Designing a minibinder for a Glutamicibacter SRPBCC domain-containing protein

Target sequence: MTRIDTTERMLNAVPERVYEALTDGAALQAWLPPAGMRAEFLALDPRPGGSFHMILHYPPGQAGLGKSTATTDEVVGHYTELVPHERVVLDVHFVNPDGSHTEAMTMSFDIALAANGTLVNFSAENPPASISASDHHVGMSQSLEQLAEYLIAQAERERG

Starting binder, the first reference: MRDEVLRLLRRMIEDFDARAYIQFQRKISRSENPAARELFREARRKGRSQRALEALLEDIERGAGVSDDVLEAFLSALRAVQ

The predicted pose of the binder on its target:
Amino acid sequence: MTRIDTTERMLNAVPERVYEALTDGAALQAWLPPAGMRAEFLALDPRPGGSFHMILHYPPGQAGLGKSTATTDEVVGHYTELVPHERVVLDVHFVNPDGSHTEAMTMSFDIALAANGTLVNFSAENPPASISASDHHVGMSQSLEQLAEYLIAQAERERG
Amino acid sequence: MRDEVLRLLRRMIEDFDARAYIQFQRKISRSENPAARELFREARRKGRSQRALEALLEDIERGAGVSDDVLEAFLSALRAVQ
């Protein structure tokens, strides 16, 4: 049985804006890293087969938590599916301290228009066993909360 | 089988639930039937979420020659989200 960590959130934005935020580098840097962390992209090519290469930096007070080095998580992979305004799927690996890769974790974002907003589901299938399900859920949920805030701020800038 | 697919699809449209739509879309995306995936992709080009289901319904209603294996893929996905 493969573990799936999942979270979802109703967003106050149209599906086009949500999808754009899932595929734009500046947007991803603003919302994707869990609270307190910073993302650095070494490759970001949102098309089928395109590269995804991210370094997540832990804040100074949390040294020793990194999955790749004491202060970083390195995530490498590629996009497998993009359906405009509805779905983004990636297969990614964490890079272990010895340079080996974990098995593929499939990250999926699914978007559906609803009467009261846009539902987004964020799922991670087959995460490394070293990542606890509760910690991962917290981090994924923080990312979606940040996405909600990013989209509100973006909408306010466009009106202003 | 066609009638059951149409019935369940109409119910999903009438009682539209975004969570169920995501599960349905996920099931079809993972289907080993490329024609089923393509038919739903065509429907999604005509509209999103509930509108995509309406387009799919219309395409299946018009589609003399939608094969039994395509209908079976949709039936499986529709039953899983009921």

All structures and binding outcomes here are predictions from modelled interfaces, not measurements.

1. Q: The binder's Arg19, Ile22, Arg26 and Ser29, all on helix 2, contact the target's Glu8, Leu119, Asp110 and Glu81 respectively. Is the R19H, I22V, R26Y, S29E variant predicted to bind more weakly than the reference, or more strongly?

A: Far more weakly, by prediction. No reliable complex emerges. Removing arginines and adding a glutamate probably suits this acidic surface poorly, though no single substitution can be blamed.

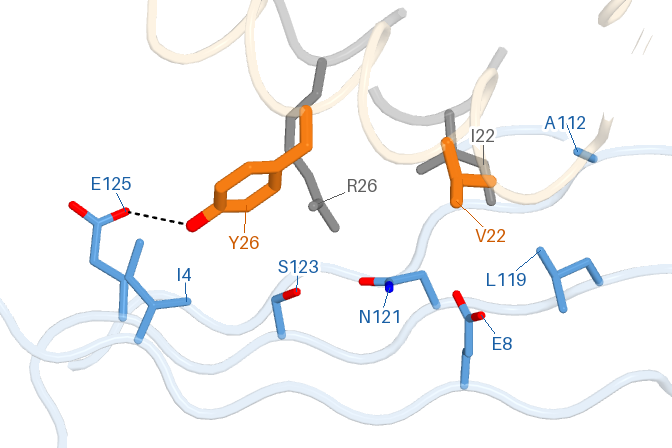
I22V and R26Y near target Leu119, Asn121 and Ser123, with old side chains gray, new ones orange and target residues blue. Each close-up shows one of several predicted models, with close polar atoms joined by dashes; the description keeps to bonds found in a majority of the models.

2. Q: Binder Arg19 forms a salt bridge with target Glu8. Does R19Y alone strengthen or weaken the modelled complex?

A: It weakens it, by prediction. Tyr19 rests against target Glu8 and Leu119, and binder Tyr21 loses its hydrogen bond to target Glu86. Aromatic packing seems a poor replacement for the charge pair.

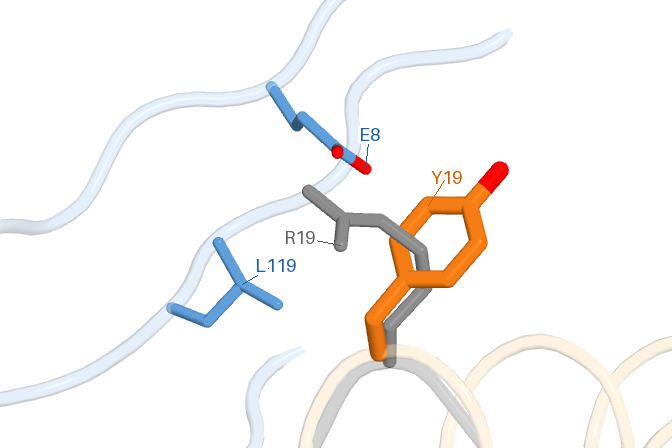
R19Y beside target Glu8 and Leu119.

3. Q: Binder Ile22 nestles among target Asp110, Ala112, Leu119 and Asn121. Does I22Y do anything to computed binding at all?

A: Yes, it greatly weakens predicted binding, leaving no dependable binding mode. The tyrosine ring is probably too large for this spot on the target's strands.

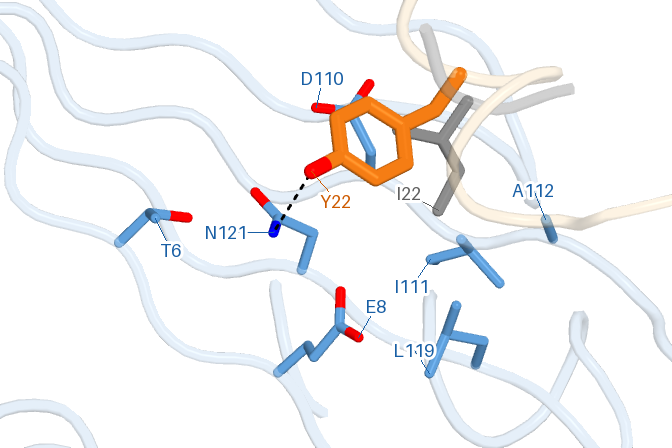
I22Y among target Asp110, Ala112, Leu119 and Asn121.

4. Q: The binder's Ala18, Tyr21, Gln25 and Arg26 meet target Leu119, Glu86, Arg87 and Asp110 respectively. Say whether combining A18Y, Y21S, Q25E and R26Y hurts or helps modelled binding.

A: It is predicted to hurt badly, and the binder's placement becomes uncertain. Lost tyrosine packing, crowding at position 18 and a new acid near target Glu86 could all contribute.

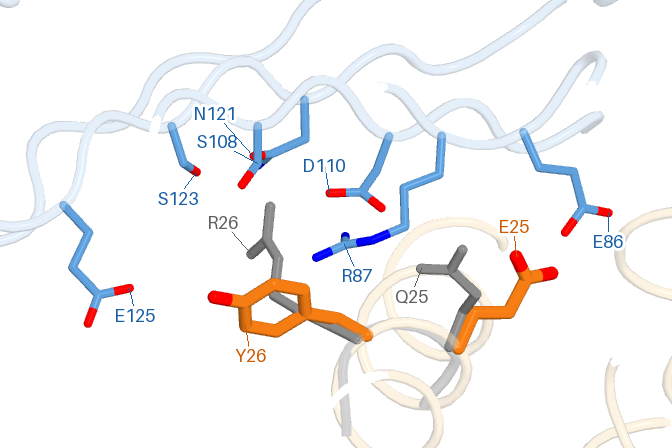
R26Y and Q25E overlaid on the reference pose, near target Glu86, Arg87 and Asp110.

5. Q: Binder Ala18, Tyr21 and Arg26 have those same partners, while loop residue Arg48 pairs with target Glu16. If you tried A18I, Y21M, R26E and R48V, what would you anticipate?

A: A steep decline in predicted binding, with no credible docking. Among other possible causes, the arginine salt bridges are removed and an acid would face target Asp110.

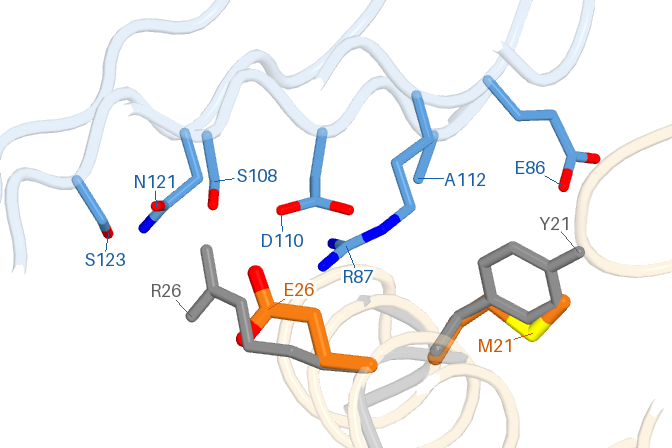
R26E and Y21M overlaid on the reference pose, near target Glu86 and Asp110.

6. Q: Binder Gln25 lies against target Arg87. Would the Q25K variant be expected to bind more weakly than the reference, or more strongly?

A: More strongly, the model predicts. Lys25 forms a salt bridge with target Glu86 and a hydrogen bond to its backbone. These appear to outweigh the hydrogen bond that binder Tyr21 loses to the same glutamate. This variant becomes the reference.

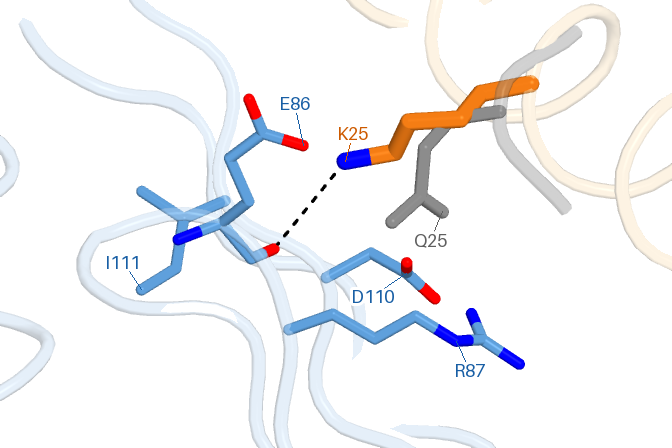
Q25K beside target Glu86, Arg87, Asp110 and Ile111.

7. Q: On the binder, Arg44 in helix 3 pairs with target Glu86, and loop residue Ser49 hydrogen-bonds to the backbone of target Leu113. Do R44M and S49Q together strengthen or weaken the modelled complex?

A: They are predicted to strengthen it. Met44 lies against target Val83 and Glu86. Gln49 keeps the Leu113 bond, reaches target Ala112 and hydrogen-bonds to Glu86 through backbone, while binder Tyr21 regains its bond to Glu86. The closer fit plausibly repays the salt bridges lost at binder positions 44 and 26. Both substitutions enter the reference.

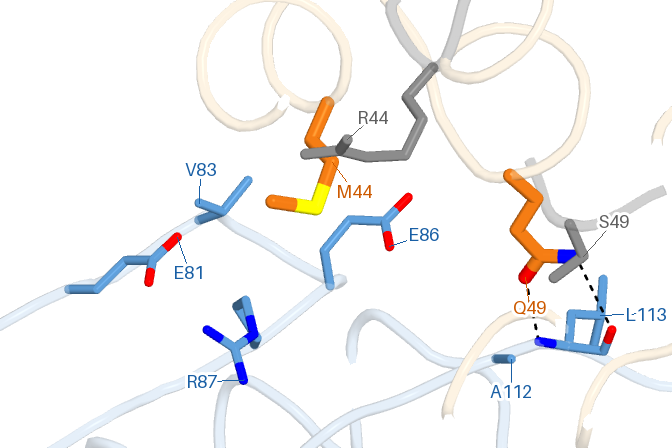
S49Q and R44M near target Val83, Glu86, Ala112 and Leu113.

8. Q: Binder Phe16 grazes target Leu113, Arg19 pairs with target Glu8, and Met44 and Arg45 cover target Val83, with Arg45 also bonding to the target's Leu82 backbone. Does combining F16L, R19K, M44K and R45A do anything to predicted binding?

A: Yes, it weakens it in the model. Leu16 gains packing and Lys19 keeps the salt bridge, but Lys44, Ala45 and Tyr21 make no lasting contact with target Val83 or Glu86. Losing that patch may explain the decline.

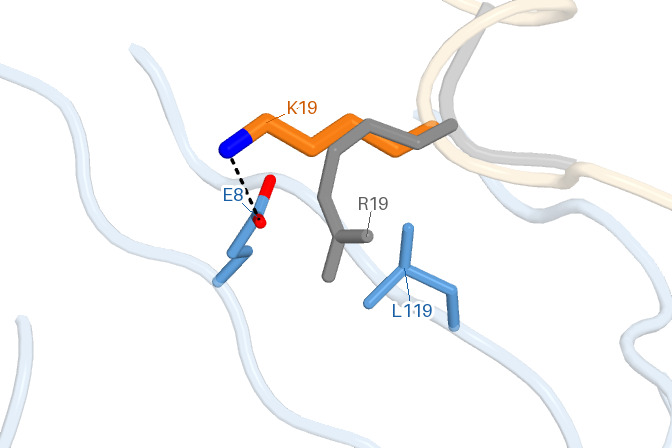
R19K beside target Glu8 and Leu119.

9. Q: Binder Ala18 now touches target Ala114, while Arg30 lies on target Ile4 and pairs with Glu125. Say whether A18M with R30K hurts or helps.

A: The pair is predicted to hurt severely, and no convincing complex forms. Since lysine keeps the charge, crowding by methionine is a reasonable suspect, although arginine's longer reach could also matter.

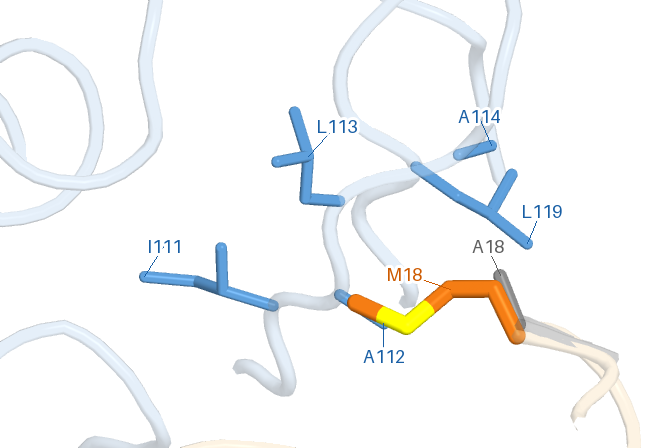
A18M overlaid on the reference pose, near target Ala112, Ala114 and Leu119.

10. Q: Binder Arg19 pairs with target Glu8, Gln23 brushes target Asn121, Lys25 bridges target Glu86 and Asp110, and Met44 covers target Val83. What would you anticipate from R19K, Q23V, K25P and M44I?

A: A large decline in predicted binding, without a trustworthy pose. Proline removes the lysine's charge and may distort helix 2, though its effect is not isolated.

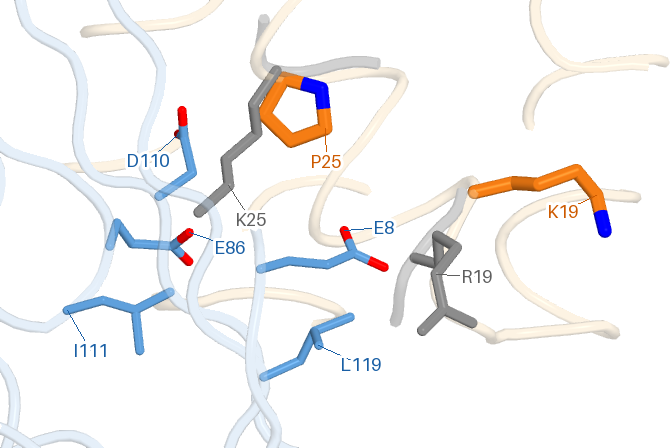
K25P and R19K overlaid on the reference pose, near target Glu8, Glu86 and Asp110.

11. Q: Binder Gln23 brushes target Asn121, Arg26 and Ser29 hydrogen-bond to target Ser123 and Arg87 respectively, and Ser67 has no lasting partner. Is the Q23R, R26Q, S29G, S67D variant predicted to bind more weakly or more strongly?

A: More strongly, as modelled. Arg23 pairs with target Glu8, and Gln26 hydrogen-bonds to target Asn121 and Ser123. Gly29 only skims target Arg87, and Asp67 remains free. The new polar contacts may help, but the credit cannot be divided here. This variant becomes the reference.

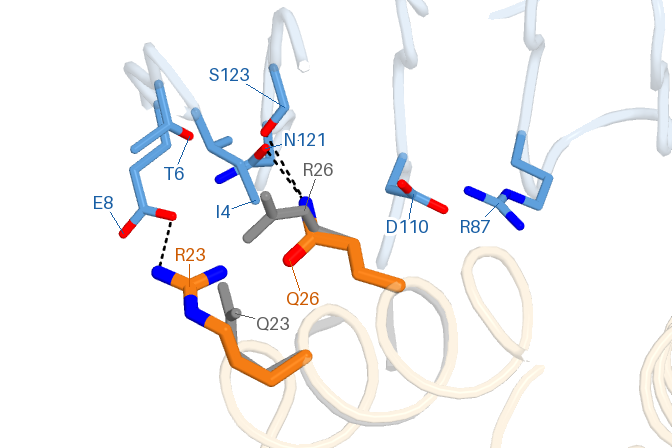
R26Q and Q23R near target Glu8, Asn121 and Ser123.

12. Q: Binder Ile22 sits against target Asp110, Ile111, Ala112, Leu119 and Asn121. Does I22N strengthen or weaken the computed complex?

A: It sharply weakens the predicted complex, which loses any well-defined arrangement. Asparagine is similar in size but polar. Together with I22Y, this suggests that the site needs both a compact shape and hydrophobic character.

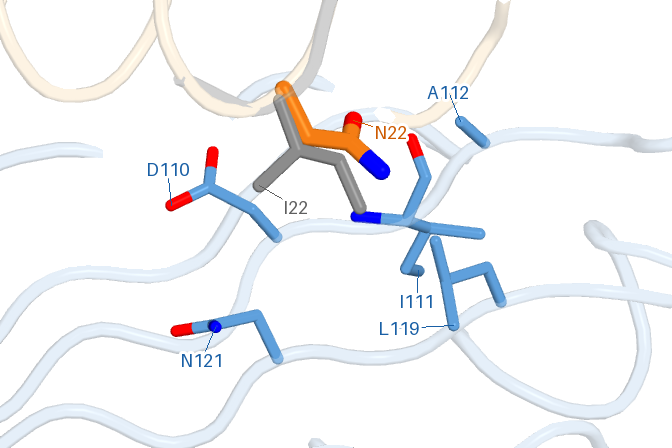
I22N overlaid on the reference pose, among target Ile111, Ala112 and Leu119.

13. Q: Binder Ala18 touches target Ala114, Arg30 and Arg41 pair with target Glu125 and Glu81 respectively, and Gln49 bonds to target Glu86 and Leu113. Does combining A18F, R30I, R41W and Q49M do anything to modelled binding?

A: Yes, predicted binding falls drastically, and no reliable pose emerges. The lost salt bridges, the extra bulk at position 18, or both could be responsible.

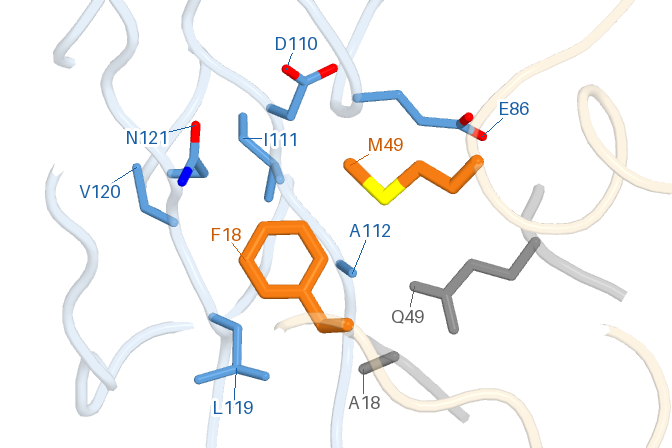
A18F and Q49M near target Glu86, Ala112 and Leu119.

14. Q: Binder Ala18 rests on target Ala114, and Arg19 contacts target Glu8 and Leu119. Say whether A18F with R19V hurts or helps.

A: The pair is predicted to hurt greatly, leaving the docking unresolved. Valine cannot form the salt bridge, and phenylalanine may not fit. Every enlargement of Ala18 so far accompanies a large decline, though always alongside other substitutions.

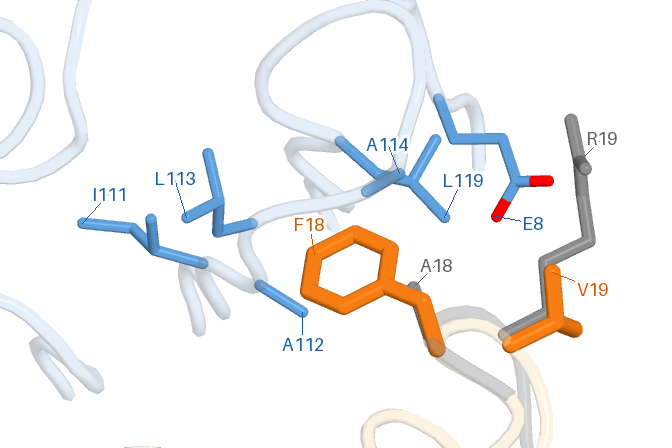
A18F and R19V overlaid on the reference pose, near target Glu8, Ala114 and Leu119.

15. Q: Binder Gln26 hydrogen-bonds to target Asn121 and Ser123. If you tried Q26L, what would you anticipate?

A: Essentially no change in predicted binding. Leu26 only lightly touches these residues and their neighbours, while binder Arg30 gains packing on target Glu125. The hydrogen bonds seem dispensable, and the reference keeps Gln26.

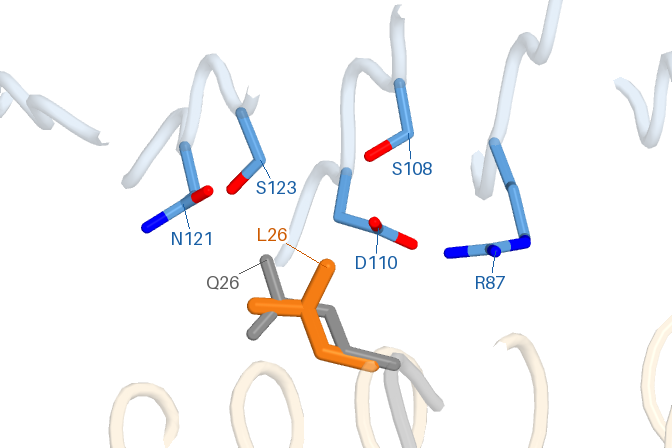
Q26L near target Arg87, Asp110, Asn121 and Ser123.

16. Q: Binder Arg23 forms a salt bridge with target Glu8. Would the R23Q variant be expected to bind more weakly than the reference, or more strongly?

A: Probably neither; the predictions are roughly equal. Gln23 makes no persistent contact, so the bridge appears to add little, perhaps because binder Arg19 already pairs with Glu8. The reference keeps Arg23.

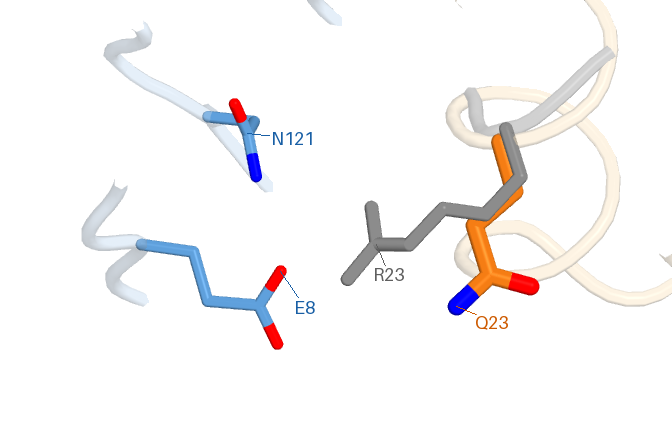
R23Q near target Glu8 and Asn121.

17. Q: Binder Arg19 pairs with target Glu8, while Arg48 pairs with target Glu16 and lies against His85 and Glu86. Do R19K and R48K together strengthen or weaken the modelled complex?

A: They do neither, by prediction. Lys19 preserves the salt bridge and packing on target Leu119. Lys48 trades the Glu16 bridge for a hydrogen bond to the target's Pro84 backbone. Lysine seems an adequate stand-in at both positions, and the reference is unchanged.

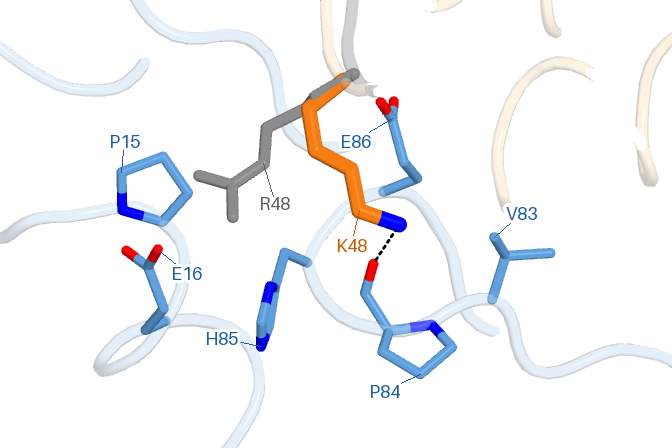
R48K near target Glu16, Pro84, His85 and Glu86.

The best design is variant 11, which carries Q23R, Q25K, R26Q, S29G, R44M, S49Q and S67D and is predicted to bind far better than the starting binder.

Final sequence: MRDEVLRLLRRMIEDFDARAYIRFKQKIGRSENPAARELFREAMRKGRQQRALEALLEDIERGAGVDDDVLEAFLSALRAVQ

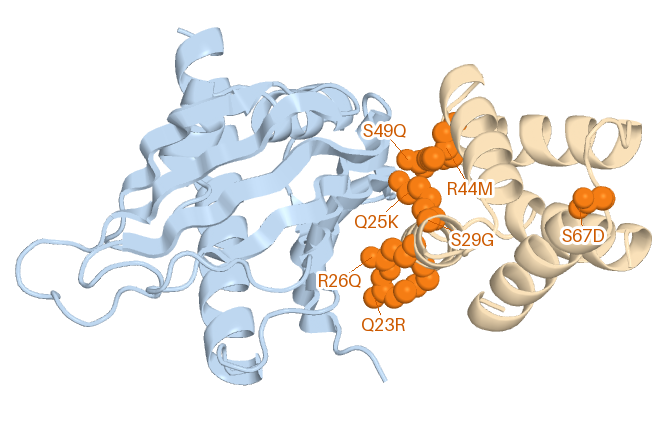
The final complex, with the target pale blue, the binder pale orange and side chains that differ from the start as orange spheres.

Against this target, the predictions favor a compact hydrophobic anchor with positive charges around it. On binder helix 2, that means isoleucine at 22 against target Ala112 and Leu119, lysine at 25 for target Glu86 and Asp110, and arginine or lysine at 19 for target Glu8. Met44 and Gln49 are favored as a pair, covering target Val83, Glu86 and Leu113. Binder Ala18, Tyr21, Arg30, Arg41 and Arg45 seem worth keeping, though they are changed only in combinations. Positions 23, 26 and 48 allow some latitude.

The predictions argue against a bulky or polar residue at 22 and against losing the charge at 19. More tentatively, they disfavor enlarging position 18, putting proline in helix 2, and pointing acids at the target's acidic surface.